The target was a PadR-like family transcriptional regulator from Thermogladius.

Target sequence: MLRVIVLKSLSEQPLHGYALMNRIEESYGFKPSPGAIYPLLRRMILEGLVTVEERRVGDKVVKVYSVTDMGVSYLREHASLVTLLDQLSAKLKIASDIGLLALAKNLFWLFRHINEIPSDKLNEFKPKFSELNEMISRLKRVETWR

Starting minibinder sequence: PSLKELKTGAQFALIITYRPPEIGLKMIKALRKLAEELEDESERKEMKEILDAIEEDARGVAEERRRRQ

All structures and binding outcomes here were predicted by computer, and none was measured in an experiment.

## Design 1: positions 36 and 39

Here the binder mutations Glu36Ala and Glu39Asp were predicted to lower binding. The first removed a charge from helix 2, and the second shortened an acidic side chain in the following loop. Neither this design nor the starting binder could be placed reliably on the target, so contacts offered no explanation. The starting binder remained the template, the best design so far and the basis for the next mutations.

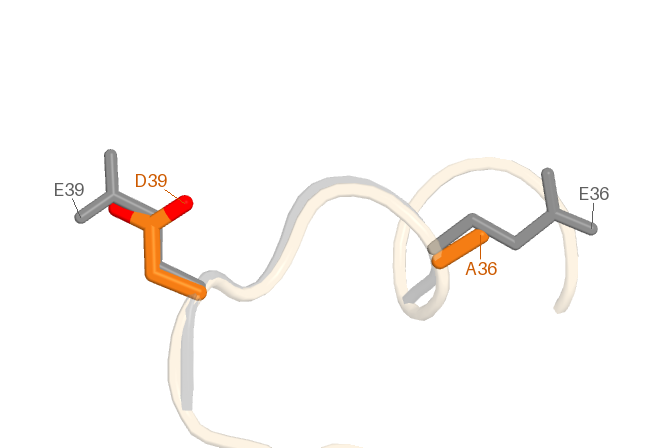
Glu36Ala and Glu39Asp, with the old binder overlaid on the new pose, old side chains gray and new ones orange; target residues, blue in other close-ups, are too distant to appear. Dashes in these pictures mark polar contacts in a single prediction; the text counts only contacts that most of the models share.

## Design 2: positions 7 and 49

Against the target, Lys7Ala and Glu49Asp made for a worse predicted binder. They trimmed a basic side chain in helix 1 and an acidic one in helix 3. The binding mode was still uncertain, so the loss could not be traced to any contact. Both were discarded.

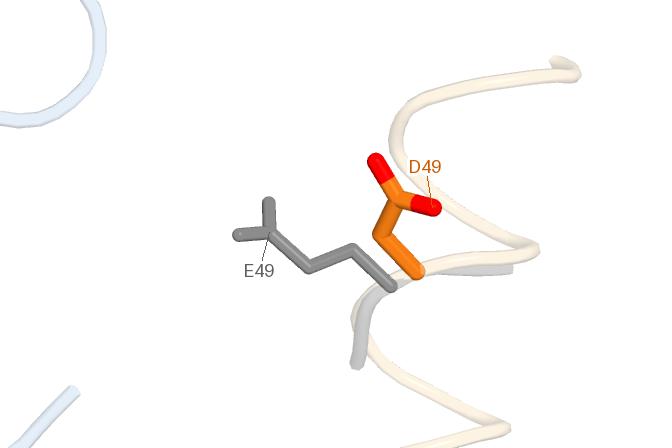
Glu49Asp, with the old binder overlaid on the new pose and no target residue near enough to show.

## Design 3: positions 16, 19 and 37

Under Ile16Met, Arg19Lys and Glu37Gln, the modelled interface became stronger. The binder now had a credible placement, in which Lys19 of helix 1 grazed the target's Gly29. Met16 in the same helix and Gln37 in helix 2 made no lasting contact with the target. So little direct contact suggested an effect on the binder's own fold, though no single mutation could be credited. This design became the template.

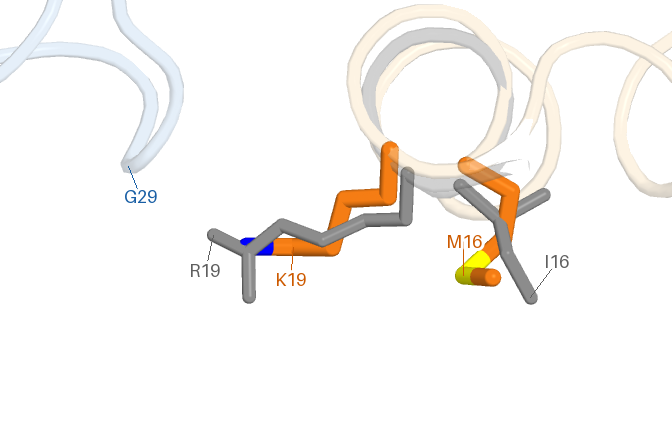
Arg19Lys and Ile16Met, shown with the target's Gly29.

## Design 4: positions 39 and 68

When introduced into this binder, Glu39Asp and Arg68Asn had essentially no effect on predicted binding. Neither the loop residue nor the residue at the end of helix 3 engaged the target consistently, before or after mutation, which fitted the result. The template was kept.

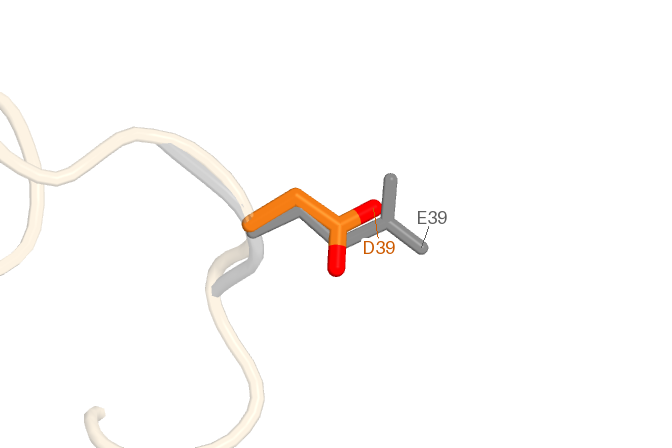
Glu39Asp, with no target residue close enough to draw.

## Design 5: positions 17 and 60

Here Thr17Ala and Gly60Ala were examined. Computed binding was greatly enhanced by the pair. Neither position, in helices 1 and 3 respectively, held a stable contact with the target before or after. Alanine favors a helix more than β-branched threonine or flexible glycine does, so the pair may have steadied the helices that carried the binding residues. Both mutations entered the template.

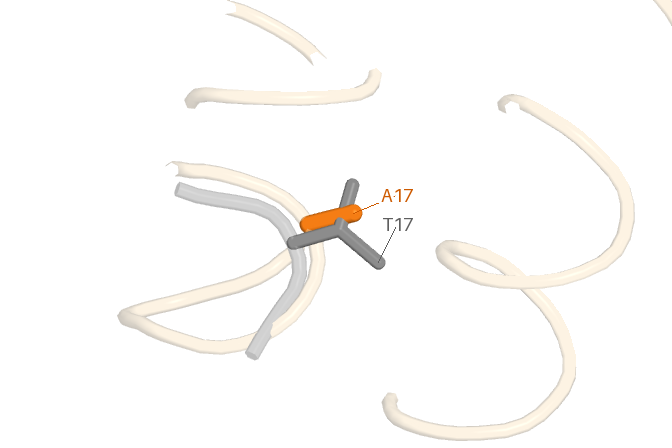
Thr17Ala, with no target residue within drawing range.

## Design 6: positions 46, 49 and 57

Here Glu46Lys, Glu49Met and Asp57Phe sharply lowered predicted binding. In the template, these acidic residues of helix 3 all met the target: Glu46 lay against Ser80, Glu49 against Leu81, and Asp57 touched Met1 and Leu2 and hydrogen-bonded to their backbone. After mutation, the binder could no longer be placed with confidence. A phenylalanine side chain cannot replace those hydrogen bonds, but the charge reversal at 46 or the lost charge at 49 could also have mattered. None was kept.

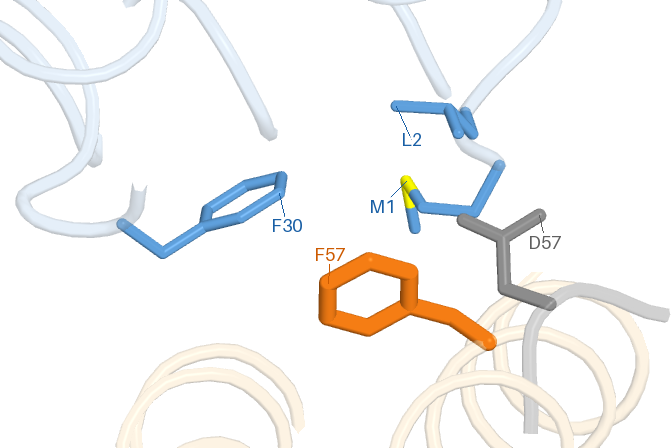
Asp57Phe, shown with the target's Met1, Leu2 and Phe30.

## Design 7: positions 4 and 68

Against the target, Lys4Asp and Arg68Leu made for a virtually unchanged binder in the prediction. Lys4, early in helix 1, had sat near the target's Arg146, another positive charge. Aspartate removed that pairing but formed no lasting contact of its own, and position 68 still did not engage the target. The apparent repulsion therefore seemed to cost little. The template stayed as it was.

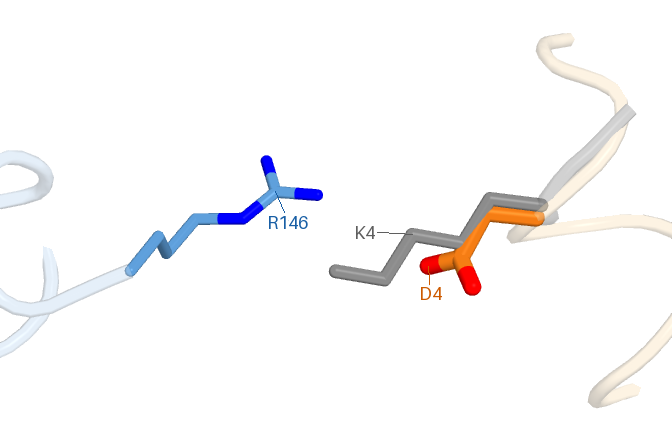
Lys4Asp, shown with the target's Arg146.

## Design 8: positions 36 and 39

Under Glu36Ala and Glu39Asp, the predicted interface became stronger. Neither position made persistent contact with the target in either form, so any benefit was probably indirect, perhaps through alanine's preference for a helix. The same pair had fared worse in design 1, when the binding mode was uncertain, a reminder that a mutation's outcome can depend on its background. This time both were carried forward.

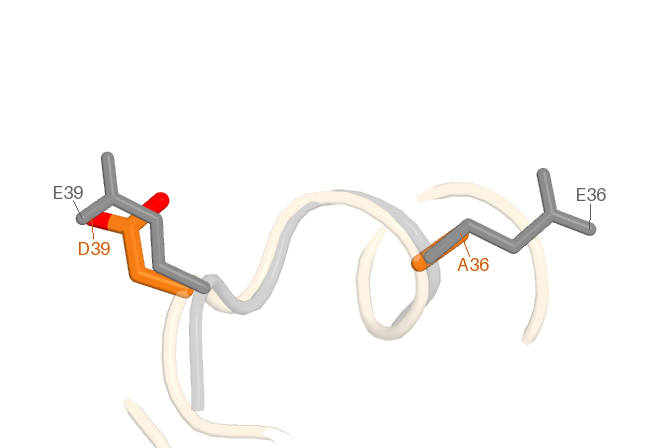
Glu36Ala and Glu39Asp, with no target residue near enough to show.

## Design 9: positions 46 and 49

When introduced into this binder, Glu46Gln and Glu49Gln impaired modelled binding. In the template, Glu46 hydrogen-bonded to the target's Ser80, and Glu49 rested on its Leu81. Gln46 still touched Ser80 but lost the bond, while Gln49 bonded to Ser80 and gave up Leu81. Glutamine closely matches glutamate in size, so the lost charges or the lost packing were plausible causes. The glutamates were retained.

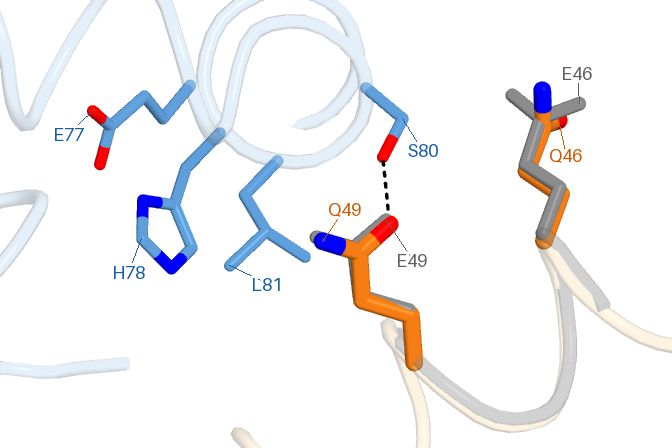
Glu49Gln and Glu46Gln, shown with the target's Glu77, His78, Ser80 and Leu81.

## Design 10: positions 14 and 39

Here Leu14Phe and Asp39Glu were examined. Predicted binding was greatly diminished by them. Leu14, in helix 1, had nestled against the target's Met1 and Phe30. Phenylalanine kept those neighbors and also reached Ile5, Leu85 and Leu88, so wider hydrophobic contact did not mean a better fit. The ring may have suited the site's shape poorly, although the reversion at loop position 39, which did not engage the target, could have contributed. Both were dropped.

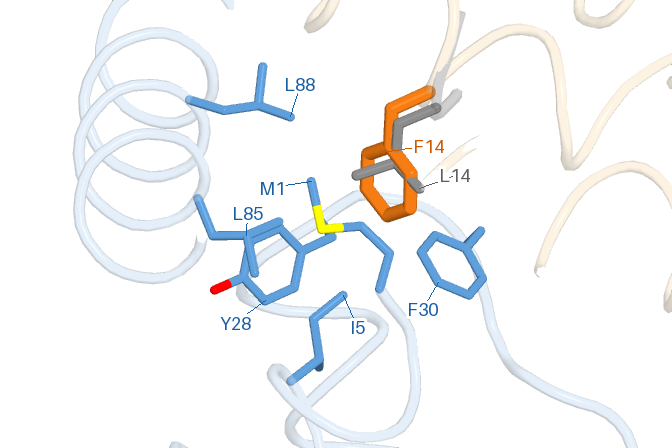
Leu14Phe, shown with the target's Met1, Ile5, Tyr28, Phe30, Leu85 and Leu88.

## Design 11: positions 14, 18 and 53

Against the target, Leu14Val, Tyr18Phe and Ala53Gln made for a much worse predicted binder. In helix 1, Val14 kept the target's Met1 but traded Phe30 for Leu85 and Leu88, while Phe18 kept Phe30 and added Met1. In helix 3, Gln53 preserved the backbone hydrogen bond to Met1 and the contact with Leu81, but exchanged its packing against Met1 for His78.

Nearby, the binder's Glu49 left Leu81 and its Ile50 met Ser80. A long polar side chain in alanine's place may have shifted helix 3, but the mutations could not be judged separately. The template was unchanged.

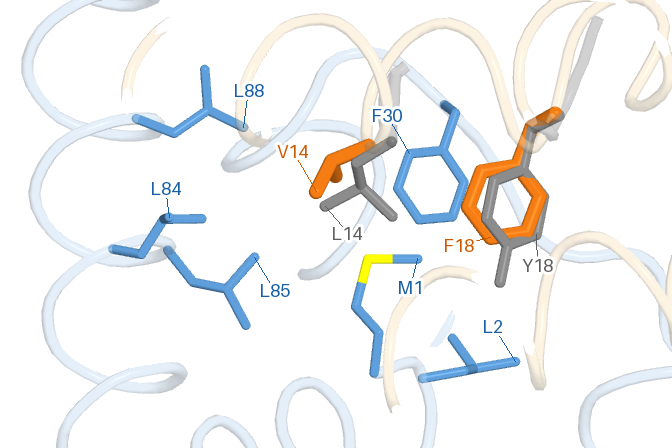
Leu14Val and Tyr18Phe, shown with the target's Met1, Leu2, Phe30, Leu84, Leu85 and Leu88.

## Design 12: positions 46 and 53

Under Glu46Val and Ala53Gly, the computed interface became far weaker. Val46 could not hydrogen-bond through its side chain and only brushed the target's Ser80, though the binder's Glu49 took up a bond there. Gly53 kept the backbone bond to the target's Met1 but, lacking a methyl group, lost the packing against Met1 and Leu81. Together with design 11, this suggested a site sized for alanine, and glycine may also have loosened the helix. Neither mutation was adopted.

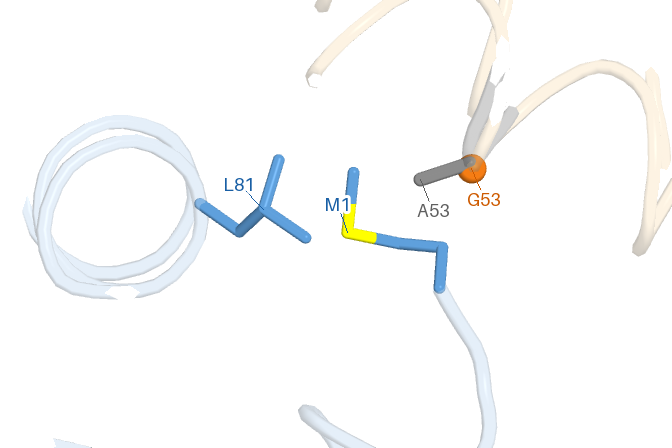
Ala53Gly, shown with the target's Met1 and Leu81.

## Design 13: positions 49 and 64

When introduced into this binder, Glu49Val and Glu64Asn impaired predicted binding. Val49 still lay against the target's Leu81. Farther along helix 3, Glu64 had hydrogen-bonded to the target's Ser33, whereas the shorter Asn64 only skimmed its Gly35 and Ala36. The binder's Glu46 also lost its bond to Ser80. Weaker polar anchoring at both ends of the helix could have explained the decline. The template was kept.

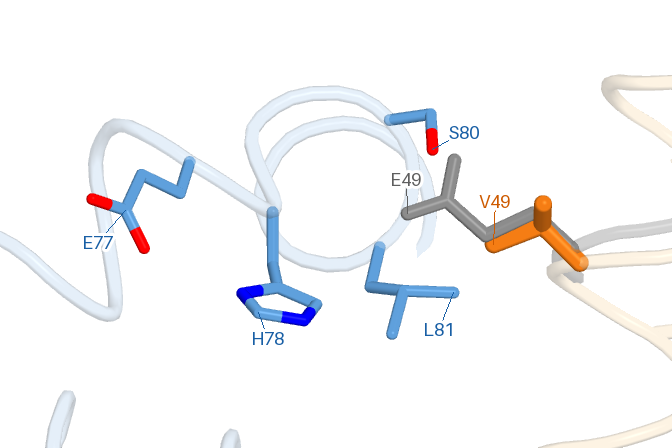
Glu49Val, shown with the target's Glu77, His78, Ser80 and Leu81.

## Design 14: positions 20 and 54

Here Pro20Asn and Ile54Val were examined. Modelled binding was enhanced by the pair. Position 20, in the loop after helix 1, had no regular target partner as either residue. In helix 3, Ile54 had pressed against the target's Met1, which the smaller valine only just reached. Contacts did not account for the gain, though a more relaxed loop or extra room around Met1 was conceivable. This design became the template.

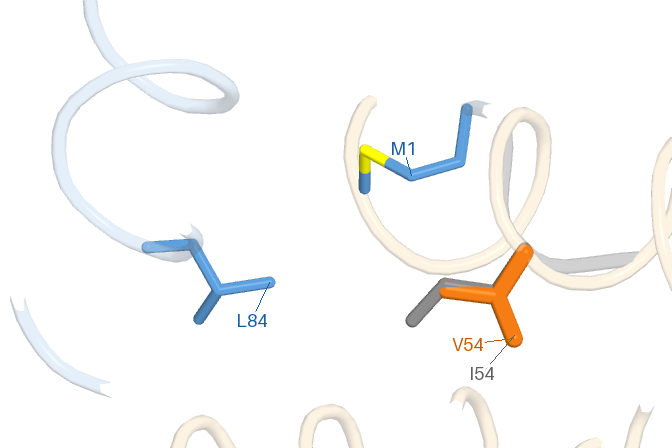
Ile54Val, shown with the target's Met1 and Leu84.

## Design 15: positions 11 and 14

Here Gln11Tyr and Leu14Met greatly lowered predicted binding. Gln11, in helix 1, had touched the target's Leu84 and Leu88 while hydrogen-bonding to Lys91 and the Leu84 backbone. Tyrosine gave up those bonds, bonded instead to the target's Tyr28 backbone, and lay against Leu88 and Leu92. Met14 kept the target's Met1 and Phe30 and added Ile5.

Elsewhere, the binder's Thr8 lost its bond to Lys91 and its Ile15 moved from Leu88 to Phe30. Its Glu49 gained a bond to Ser80, and its Glu64 met Gly35. These additions apparently did not make up for the disrupted polar network of helix 1. Both mutations were discarded.

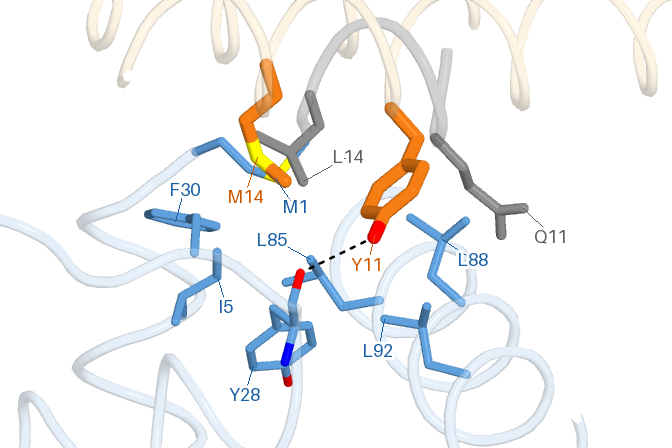
Gln11Tyr and Leu14Met, shown with the target's Met1, Ile5, Tyr28, Phe30, Leu85, Leu88 and Leu92.

## Design 16: positions 49 and 57

Against the target, Glu49Tyr and Asp57Phe made for a far poorer binder in the model. Tyr49 kept the target's Leu81, touched Ser80 and hydrogen-bonded to His78. Phe57 contacted the target's Met1, Leu2 and Phe30 but lost aspartate's bonds to the backbone.

New hydrogen bonds joined the binder's Tyr18 and Glu56 to the backbone of target Lys31 and Met1, respectively, and its Arg68 to Ser33. However, the binder's Leu14 lost Met1 and Phe30, and its Tyr18 lost Pro32, suggesting that the added bulk had displaced helix 1. The template was retained.

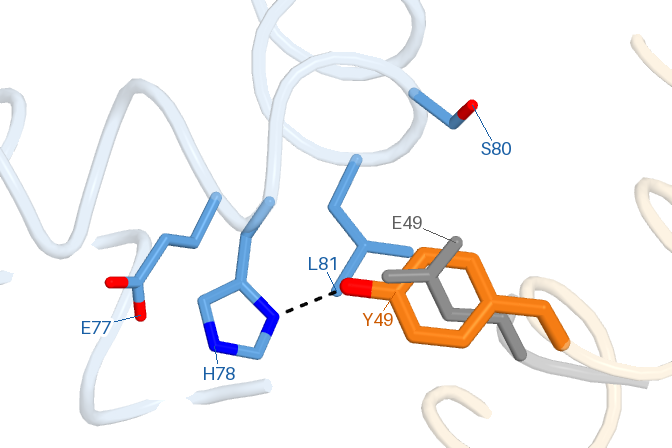
Glu49Tyr, shown with the target's Glu77, His78, Ser80 and Leu81.

## Design 17: positions 11 and 18

Under Gln11Trp and Tyr18Thr, the predicted interface became much weaker. In the template, Gln11 had bonded to the target's Leu84 backbone and Lys91, and Tyr18 had covered its Phe30 and Pro32. After mutation, no dependable binding mode remained. Tryptophan, like tyrosine before it, probably could not reproduce glutamine's bonding geometry, and threonine offered much less surface than an aromatic ring. Neither was kept.

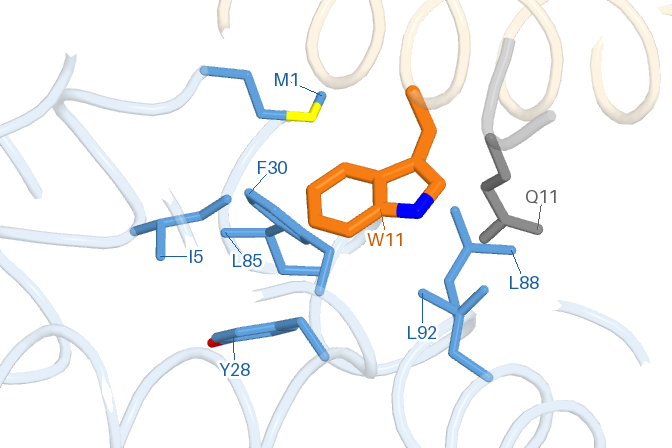
Gln11Trp, shown with the target's Met1, Ile5, Tyr28, Phe30, Leu85, Leu88 and Leu92.

## What the predictions favored

The best design overall was design 14, which had a confidently modelled interface and far better predicted binding than the start. It carried Ile16Met, Thr17Ala, Arg19Lys, Pro20Asn, Glu36Ala, Glu37Gln, Glu39Asp, Ile54Val and Gly60Ala.

Final sequence: PSLKELKTGAQFALIMAYKNPEIGLKMIKALRKLAAQLDDESERKEMKEILDAVEEDARAVAEERRRRQ

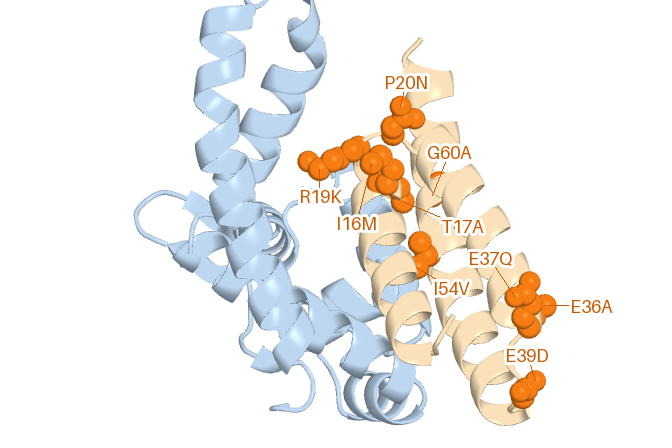
The whole final complex, with the target pale blue, the binder pale orange and side chains that differ from the start as orange spheres.

The gains came from mutations outside the interface or at its edge, plausibly by supporting the fold. Because mutations always came in groups, the preferences at individual positions remained inferences.

On binder helix 1, the predictions favored a polar residue amid hydrophobic packing: Gln11, bonding to the target's Leu84 backbone and, together with Thr8, to Lys91. Around it, the binder's Lys7 lay against Leu84 and Ile15 against Leu88. The medium-sized aliphatic Leu14 met the target's Met1 and Phe30, and the aromatic Tyr18 covered Phe30 and Pro32.

On helix 3, they favored a small Ala53 against the target's Met1 and Leu81, a hydrophobic Ile50 against Leu81 and Leu84, and Asp57 bonding to the backbone of Met1 and Leu2. Glutamates were preferred at binder positions 46, 49 and 64, facing the target's Ser80, Leu81 and Ser33, respectively.

The changes to avoid, by these predictions, were aromatic rings at binder positions 11 and 57, replacing Leu14 or Tyr18, enlarging or removing the Ala53 side chain, and giving up the contacting acidic residues of helix 3. This target appeared to reward close fit and well-placed hydrogen bonds over added bulk.